Q: What is the target?

A: It is human tumor necrosis factor ligand superfamily member 13, or APRIL. All structures and binding outcomes discussed here are computed rather than measured.

Q: The target sequence is: AVLTQKQKKQHSVLHLVPINATSKDDSDVTEVMWQPALRRGRGLQAQGYGVRIQDAGVYLLYSQVLFQDVTFTMGQVVSREGQGRQETLFRCIRSMPSHPDRAYNSCYSAGVFHLHQGDILSVIIPRARAKLNLSPHGTFLGFVKL

The starting antibody Fv is: VH: QVQLQESGPGLVKPSETLSLTCTVSGFSISRASLHWVRQAPGKGLEWLGVIEFQDYTIYNTPFTSRLTISVDTSKNQFSLKLSSVTAADTAVYYCARLSSDGFDHWGQGTLVTVSS VL: EIVLTQSPDFQSVTPKEKVTITCRASQSVSDYLHWYQQKPDQSPKLLIKHVSELVSGIPSRFSGSGSGTDFTLTINSLEAEDAATYYCQQSISDHLTFGQGTKLEIK

Here is the predicted structure of the unmutated complex.
């Protein structure tokens, strides 16, 4: 029984890297536009600024954003929109070095969440015009279905 | 169109809790940074605090022990509670939205007087 | 706490003159400095964000300059309706602060 269950388990994976980061006029946020870098299986669809969940289930989510900004604090929210509501799944906050030449820091968070079919997940920085480093080695978003 | 409007009692007794509500429309309150700013009569603007994405608050240092900001997304409202008030808390209270680091939308303001 | 100190506190001005208001920060705020106008019995109105970016709908006679710790709001040809109190505000910190205000009155 244990070997049979172990052998049947496969994990859908989507690892995303940034295309762009934008702030719209009259906005207090910066949003990241994503593209797939690694995909295994199905049930997750990249949709520009969001990822649509096609298969409900329990997922490990992780995000890192590499900031290059002189504000005192930076961070990101991973947000879920679905079933008529929006909620924060997790938030990451880091202090920024004050000297412009050293104004780099990265913020990494991960968590495990039950996601529903049709949910849209996005990475949002709650500051307009946030300056990010778009290197795929510093900024990324990922999903593993458990 | 973005709109914010403050409501609540205009008179509060000393030592009691000042309680105000800001009703918003024209944007998603769940993804917003929502601020309270006050202005004592004849004085300047004083930032009180913010709630970001309905769950993260930052309060101006003098108010950290007395101030609570909260959100009710079902009513499109966010609230201010300031406990143990004195005459020094008499002011016009504004709710405001930050956009591109500037406060581009303000409520009309509501005067709250703290008096016996 | 970042303290913003404006100068002057009060100025009596003649229409069509050039008016300059300064704001000094107690530490560098980079370009995270914004300007507001408040007329009597009204909410503040955003004029300029990020030092020099004029907000849509604000007359071109308003301009801003500076960097780091020293900033200036200029009204190039004062109109009667510009009689108001002006505030600077920084957003480099999560703890936002305003200057104490500069009141302009018409002579």
């Amino acid at each position: 029984a244990v070997l049979t269950q172990k052998q049947k388990k496969q994990h859908s994976v989507l690892h995303l890297v940034p295309i762009n980061a934008t702030s719209k006029d009259d906005s207090d946020v910066t949003e990241v536009m994503w593209q797939p870098a690694l995909r295994r299986g199905r049930g997750l669809q990249a949709q520009g600024y969001g990822v649509r969940i096609q298969d409900a289930g329990v997922y490990l989510l992780y995000s890192q954003v590499l900031f290059q900004d002189v504000t005192f604090t930076m961070g990101q929210v991973v947000s879920r929109e679905g079933q008529g509501r929006q909620e924060t799944l997790f938030r990451c906050i880091r202090s920024m070095p004050s000297h412009p030449d050293r104004a780099y820091n990265s913020c990494y968070s991960a968590g495990v969440f039950h996601l529903h079919q049709g949910d849209i997940l996005s990475v949002i920085i709650p500051r307009a015009r946030a300056k990010l480093n778009l290197s795929p080695h510093g900024t990324f978003l990922g999903f593993v279905k458990l | 169109q973005v709109q914010l409007q403050e409501s609540g009692p205009g008179l509060v007794k000393p030592s009691e809790t000042l309680s105000l509500t800001c009703t918003v429309s024209g944007f998603s309150i769940s993804r917003a940074s929502l601020h309270w700013v006050r202005q004592a009569p004849g004085k300047g603007l004083e930032w009180l605090g913010v709630i970001e994405f309905q769950d993260y608050t930052i309060y101006n240092t003098p108010f950290t022990s007395r101030l609570t900001i909260s959100v009710d997304t079902s009513k499109n409202q966010f609230s201010l509670k300031l406990s143990s008030v004195t005459a020094a808390d008499t002011a016009v209270y504004y709710c405001a939205r930050l956009s591109s680091d500037g406060f581009d939308h303000w409520g009309q303001g509501t005067l709250v007087t703290v008096s016996s | 706490e970042i303290v913003l100190t404006q100068s002057p506190d009060f100025q009596s001005v003649t229409p069509k003159e050039k008016v300059t208001i300064t704001c000094r920060a107690s530490q560098s705020v980079s370009d995270y400095l914004h300007w507001y106008q408040q007329k009597p019995d009204q909410s503040p109105k955003l004029l300029i964000k990020h030092v020099s970016e004029l907000v849509s709908g604000i007359p071109s006679r308003f301009s801003g300059s500076g960097s780091g710790t020293d900033f200036t709001l200029t009204i190039n040809s004062l109109e009667a309706e510009d009689a108001a109190t002006y505030y600077c505000q920084q957003s480099i910190s999560d703890h936002l602060t305003f200057g104490q205000g500069t009141k302009l009155e018409i002579k």

Where is the site?

A: With each chain numbered sequentially, it spans the target's acidic Asp25–Val29 loop, a loop carrying Val70 and Phe72, and the basic Pro126–Arg129 loop. Strands contribute residues including Glu31, Gln86, Thr88, Arg91 and Ile93.

Q: What do VH A32H, Q54D and S100D do?

A: They are predicted to strengthen binding, making this mutant the incumbent, the design that further substitutions build on. VH His32 hydrogen-bonds to the backbone of target Asp26, where alanine only grazed the loop. VH Asp54 trades a hydrogen bond to target Gln86 for a salt bridge with Arg91, and VH Asp100 adds one with Arg129. Charge pairing plausibly helps, though no substitution is isolated.

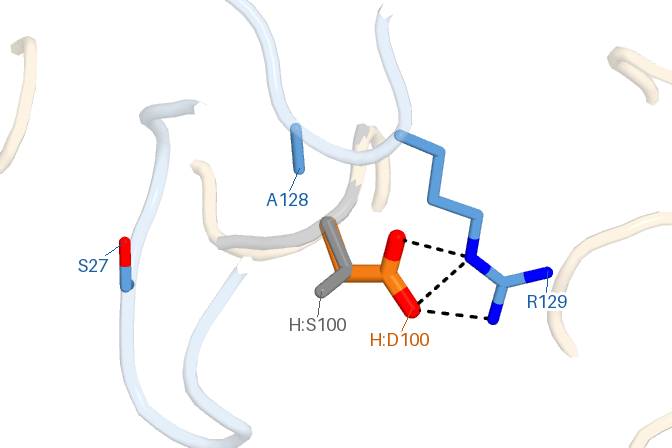
VH S100D is shown with target Ser27, Ala128 and Arg129, the old side chain gray, the new orange and target residues blue. The close-ups each come from a single predicted structure, whose polar contacts are dashed; only those that persist from model to model count as bonds in the text.

Q: What about VH H32N and D54M with VL S91Q?

A: Predicted affinity decreases sharply. Methionine cannot keep the salt bridge to target Arg91, but the mutant has no reliably modelled placement, so the cause is uncertain.

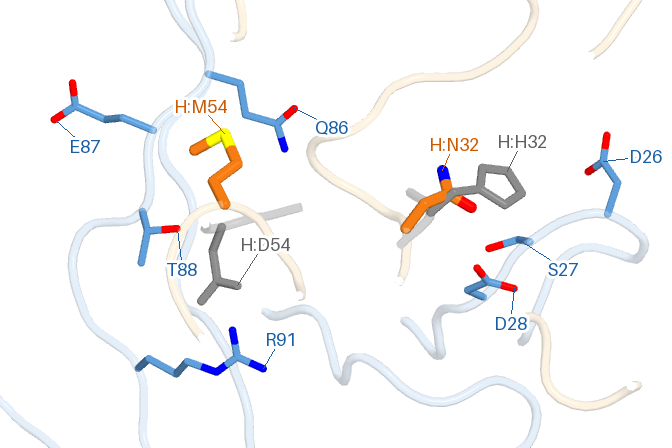
VH D54M and H32N are shown with target Asp26, Ser27, Thr88 and Arg91.

Q: And VH S30N and D54E with VL I92Y?

A: The modelled interaction gets much weaker. VH Asn30 loses serine's hydrogen bond to target Gln86, and VH Glu54 loses the Arg91 bridge despite keeping its charge, suggesting that length matters. VL Tyr92 retains isoleucine's contacts and adds others.

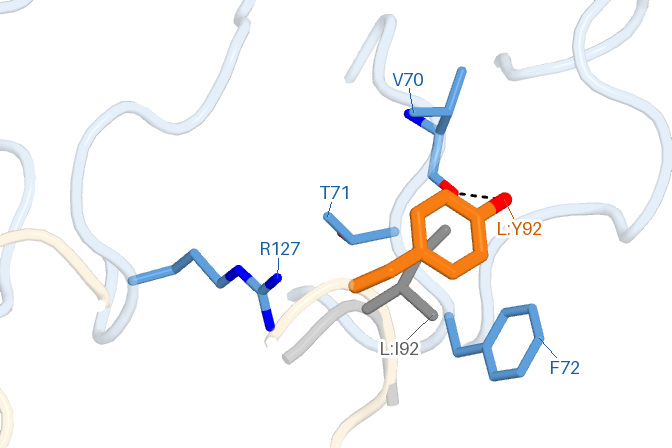
VL I92Y is shown with target Val70, Thr71, Phe72 and Arg127.

Q: How do VH H32Y and L98I fare with VL Y32H?

A: Predicted affinity is about the same, so the incumbent stays. VH Tyr32 preserves the hydrogen bond to target Asp26, VH Ile98 loosens contact with Asp28, and VL His32 replaces packing against Thr71 with a hydrogen bond.

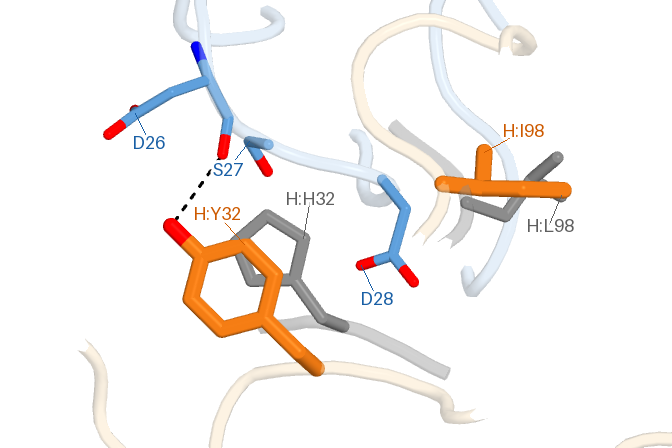
VH H32Y and L98I are shown with target Asp26, Ser27 and Asp28.

Q: What follows from VH F53L and VL H50W?

A: Predicted binding hardly changes, and neither is kept. VH Leu53 still meets target Val77 but gives up Val29, Ile124 and Pro126, so that packing seems dispensable. VL Trp50 rests against target Arg129, as histidine did.

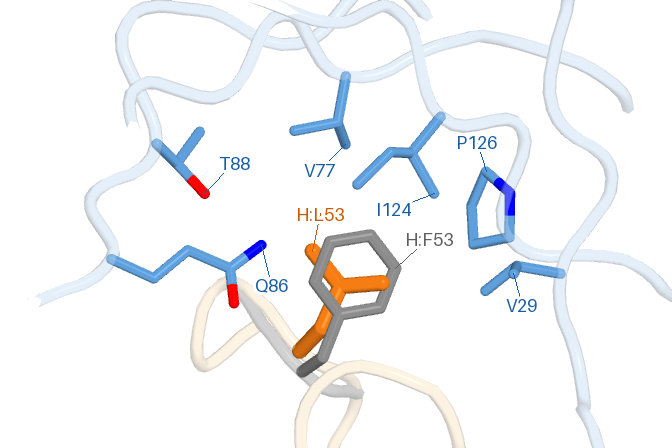
VH F53L is shown with target Val29, Val77, Ile124 and Pro126.

Q: What about VH E52W and Y56E with VL S93L?

A: This mutant is expected to be a much weaker binder. VH Trp52 exchanges a salt bridge with target Arg91 for packing against Asp28 and Pro126. VH Glu56 loses tyrosine's contact with target Ile93, while VL Leu93 stays against Phe72. Removing the ring at VH 56 may contribute.

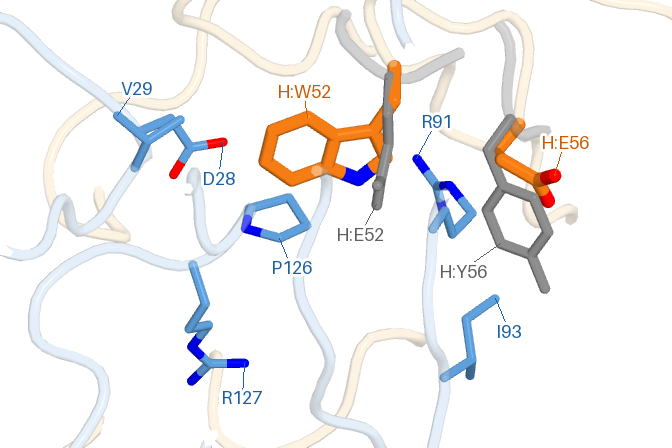
VH E52W and Y56E are shown with target Asp28, Arg91, Ile93 and Pro126.

Q: And VH H32Y, L98A and S99A with VL S91T?

A: The modelled interaction is about as strong, leaving the incumbent in place. VH Tyr32 and Ala99 swap hydrogen bonds for packing along the target's acidic loop, and VH Ala98 scarcely reaches Asp28. VL Thr91 keeps its backbone hydrogen bond to target Arg127.

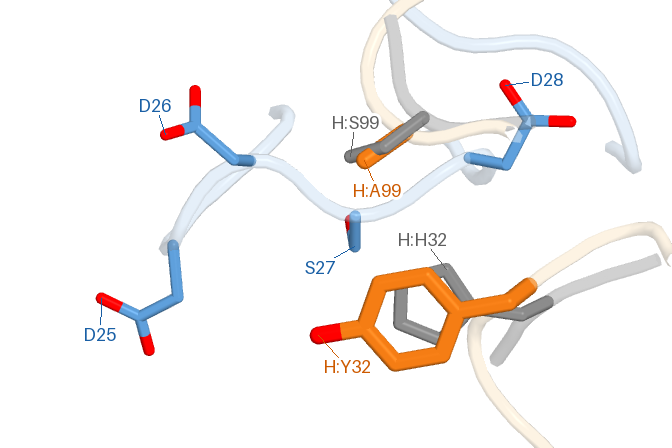
VH H32Y and S99A are shown with target Asp25 through Asp28.

Q: What happens with VH E52Y and VL Y32K?

A: Predicted affinity increases, and this becomes the incumbent. Direct contacts do not explain it: VH Tyr52 gives up a bridge to target Arg91, and VL Lys32 only brushes Thr71, where tyrosine packed. New hydrogen bonds elsewhere may help, from VH Asp54 to target Thr88 and from VL His50 to target Arg129.

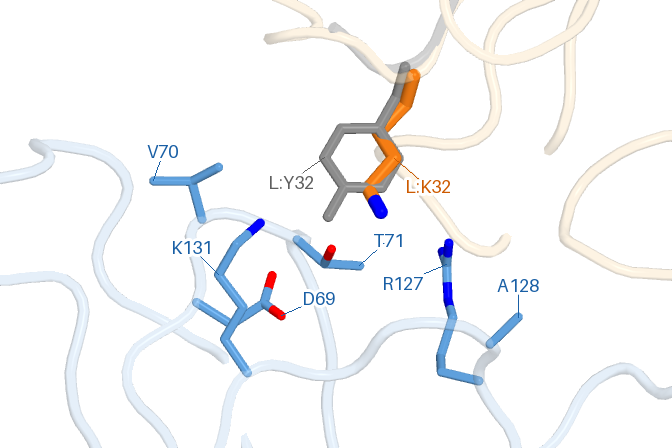
VL Y32K is shown with target Asp69, Thr71, Arg127 and Ala128.

Q: How about VH D54W with VL K49D and H50W?

A: They are predicted to weaken binding. VH Trp54 lies against target Gln86, forfeiting the Arg91 bridge and Thr88 hydrogen bond, and VL Trp50 loses the hydrogen bond to Arg129. VL Asp49 removes a positive charge near that arginine, apparently without compensating.

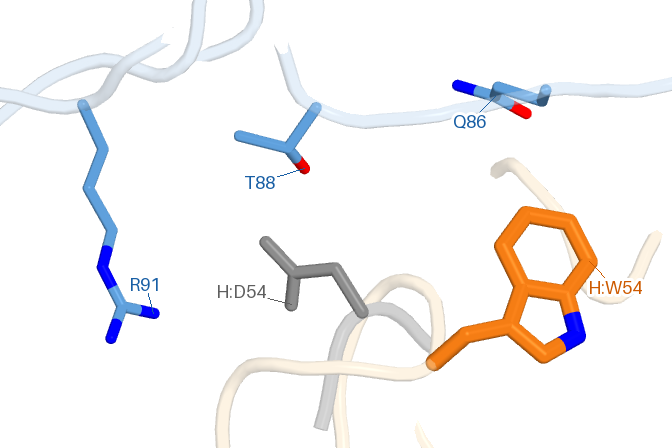
VH D54W is shown with target Gln86, Thr88 and Arg91.

Q: What do VH I29M, L98V, S99A and D101N do?

A: The modelled interaction gets stronger, and all four enter the incumbent. VH Asn101 gives up a salt bridge with target Arg127 but hydrogen-bonds to the Ala128 backbone and removes a negative charge beside Asp28, possibly easing repulsion. VH Ala99 trades a hydrogen bond for packing against target Asp26 and Ser27. VH Val98 still meets Asp28, and VH 29 still makes no lasting contact. None can be credited alone.

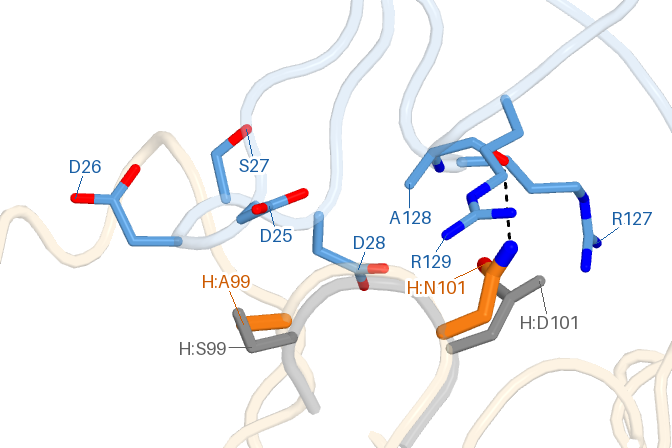
VH S99A and D101N are shown with target Asp26, Ser27, Asp28, Arg127 and Ala128.

Q: And VH R31M with Y56T?

A: Predicted affinity decreases greatly. VH Met31 keeps its backbone hydrogen bond to target Asp28 but cannot form arginine's salt bridge with Glu31. VH Thr56 hydrogen-bonds to target Arg91 yet no longer reaches Ile93. Either loss could matter.

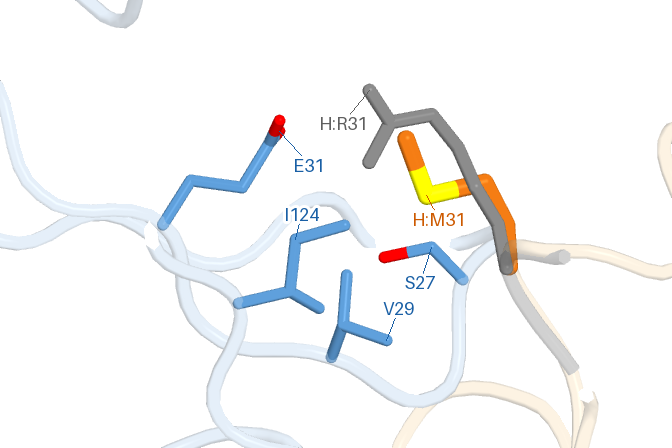
VH R31M is shown with target Ser27, Val29, Glu31 and Ile124.

Q: What about VL I92D and D94T?

A: A far weaker binder is expected. VL Asp92 retains the backbone hydrogen bond with target Phe72 but loses packing across Val70, Thr71 and Phe72, a largely nonpolar patch that probably suits a carboxylate poorly. VL Thr94 replaces a salt bridge to target Arg127 with contact at Thr73.

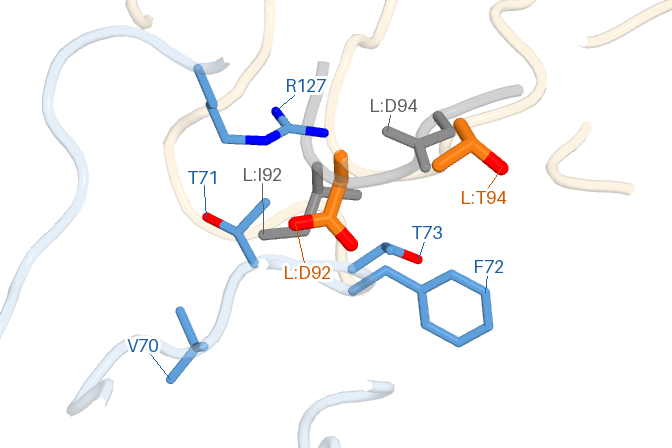
VL I92D and D94T are shown with target Val70 through Thr73 and Arg127.

Q: How do VH H32S, Y52E, V98L and D100S fare?

A: Predicted affinity stays roughly level, and the incumbent remains. VH Ser32 loses the hydrogen bond to target Asp26, VH Ser100 turns the Arg129 bridge into a hydrogen bond, and VH Leu98 still meets Asp28. New bridges from VH Glu52 to target Arg91 and Arg127 may offset the losses.

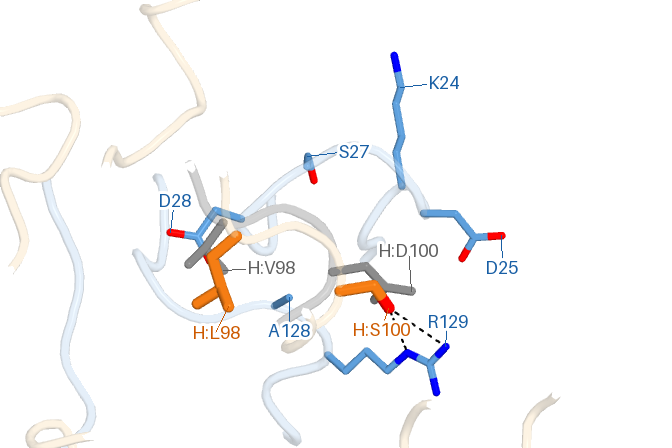
VH D100S and V98L are shown with target Asp25, Ser27, Asp28 and Arg129.

Q: And VH H32Y and Y52E with VL H95L?

A: This is expected to be a comparable binder and is not carried forward. VH Tyr32 adds a second hydrogen bond to target Asp26, and VH Glu52 trades Pro126 packing for bridges to Arg91 and Arg127, while VH Asp54 loses its Thr88 hydrogen bond. Neither residue at VL 95 steadily touches the target.

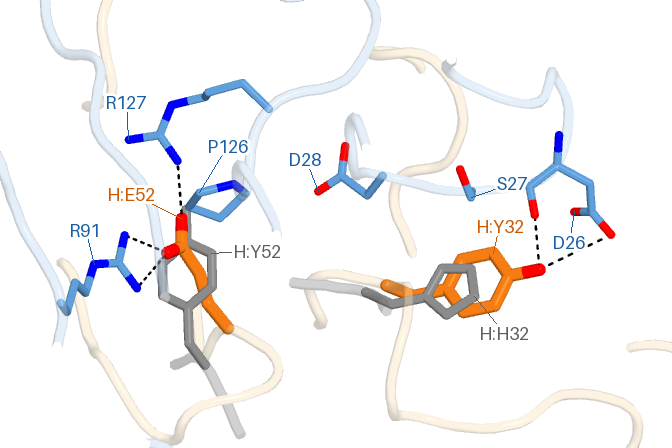
VH H32Y and Y52E are shown with target Asp26, Arg91, Pro126 and Arg127.

Q: What comes of VL E53D, S91T and I92W?

A: They are predicted to weaken binding considerably. VL Asp53 keeps the bridge to target Arg129, VL Thr91 gains a backbone hydrogen bond to Arg127, and VL Trp92 preserves isoleucine's contacts. However, VL Ile2 and Ser93 lose contact with target Phe72, so the bulky ring may disturb its neighbours.

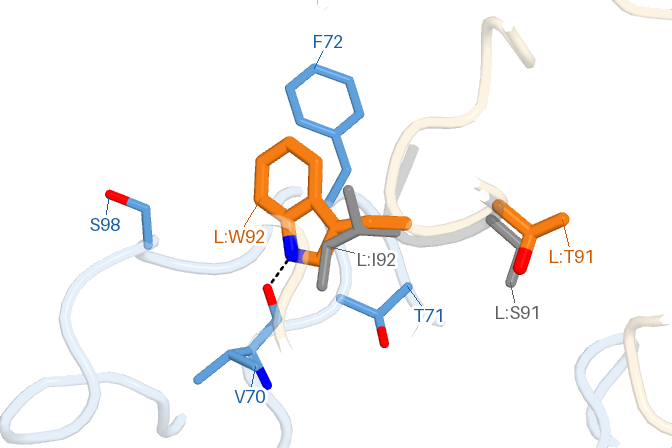
VL I92W and S91T are shown with target Val70, Thr71 and Phe72.

Q: What about VH H32K, V98Y and D100E with VL S93W?

A: The modelled interaction gets far weaker. VH Glu100 loses the backbone hydrogen bond with target Ser27 and the Arg129 bridge, and sits near acidic Asp28. VH Lys32 and Tyr98 pack less against that loop, while VL Trp93 still meets target Phe72. The longer VH side chains may fit poorly.

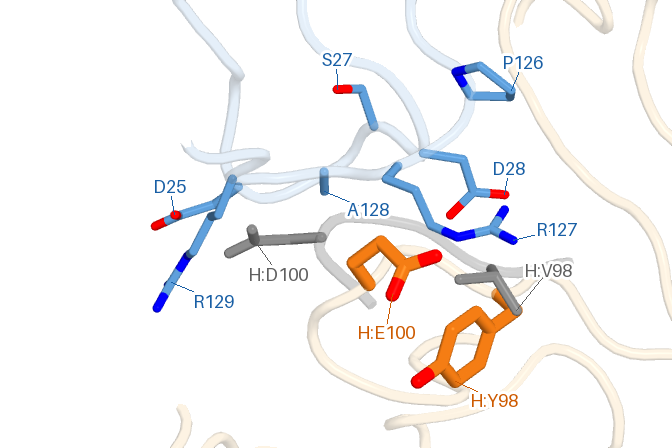
VH D100E and V98Y are shown with target Ser27, Asp28, Arg127 and Arg129.

Q: Which design is best overall?

A: The incumbent carrying VH I29M, A32H, E52Y, Q54D, L98V, S99A, S100D and D101N with VL Y32K is expected to be a much stronger binder than the start, and its interface is confidently modelled. Its sequence is: VH: QVQLQESGPGLVKPSETLSLTCTVSGFSMSRHSLHWVRQAPGKGLEWLGVIYFDDYTIYNTPFTSRLTISVDTSKNQFSLKLSSVTAADTAVYYCARVADNGFDHWGQGTLVTVSS VL: EIVLTQSPDFQSVTPKEKVTITCRASQSVSDKLHWYQQKPDQSPKLLIKHVSELVSGIPSRFSGSGSGTDFTLTINSLEAEDAATYYCQQSISDHLTFGQGTKLEIK

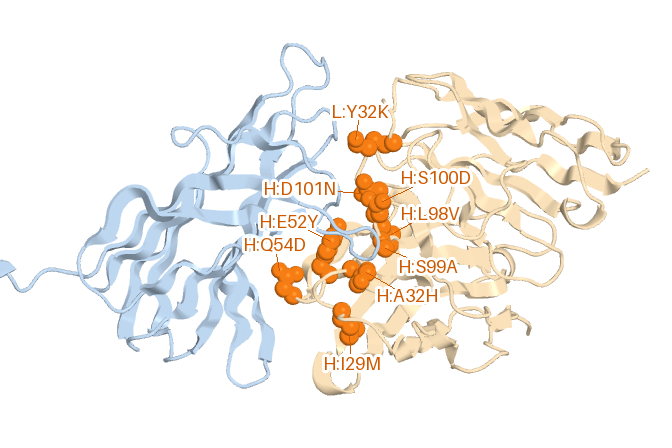
The final complex is shown with the target pale blue, the binder pale orange and side chains that differ from the start as orange spheres.

Q: What does this target want from a binder?

A: The predictions favor a short acid at VH 54 facing target Arg91 and Thr88, tyrosine at VH 56 over Arg91 and Ile93, and arginine at VH 31 beside Glu31. At the target's acidic loop they favor histidine or tyrosine at VH 32, though serine is tolerated, an aliphatic residue at VH 98, aspartate or serine at VH 100, and perhaps neutral asparagine at VH 101. They also favor VL Ile92 and Ser93 against target Phe72, with VL Asp94 and Glu53 pairing with Arg127 and Arg129, respectively.

They argue against lengthening VH 54 or 100, removing the ring at VH 56, placing an acid or aromatic at VL 92, and enlarging VL 93. Since every mutant combines substitutions, each preference remains an inference.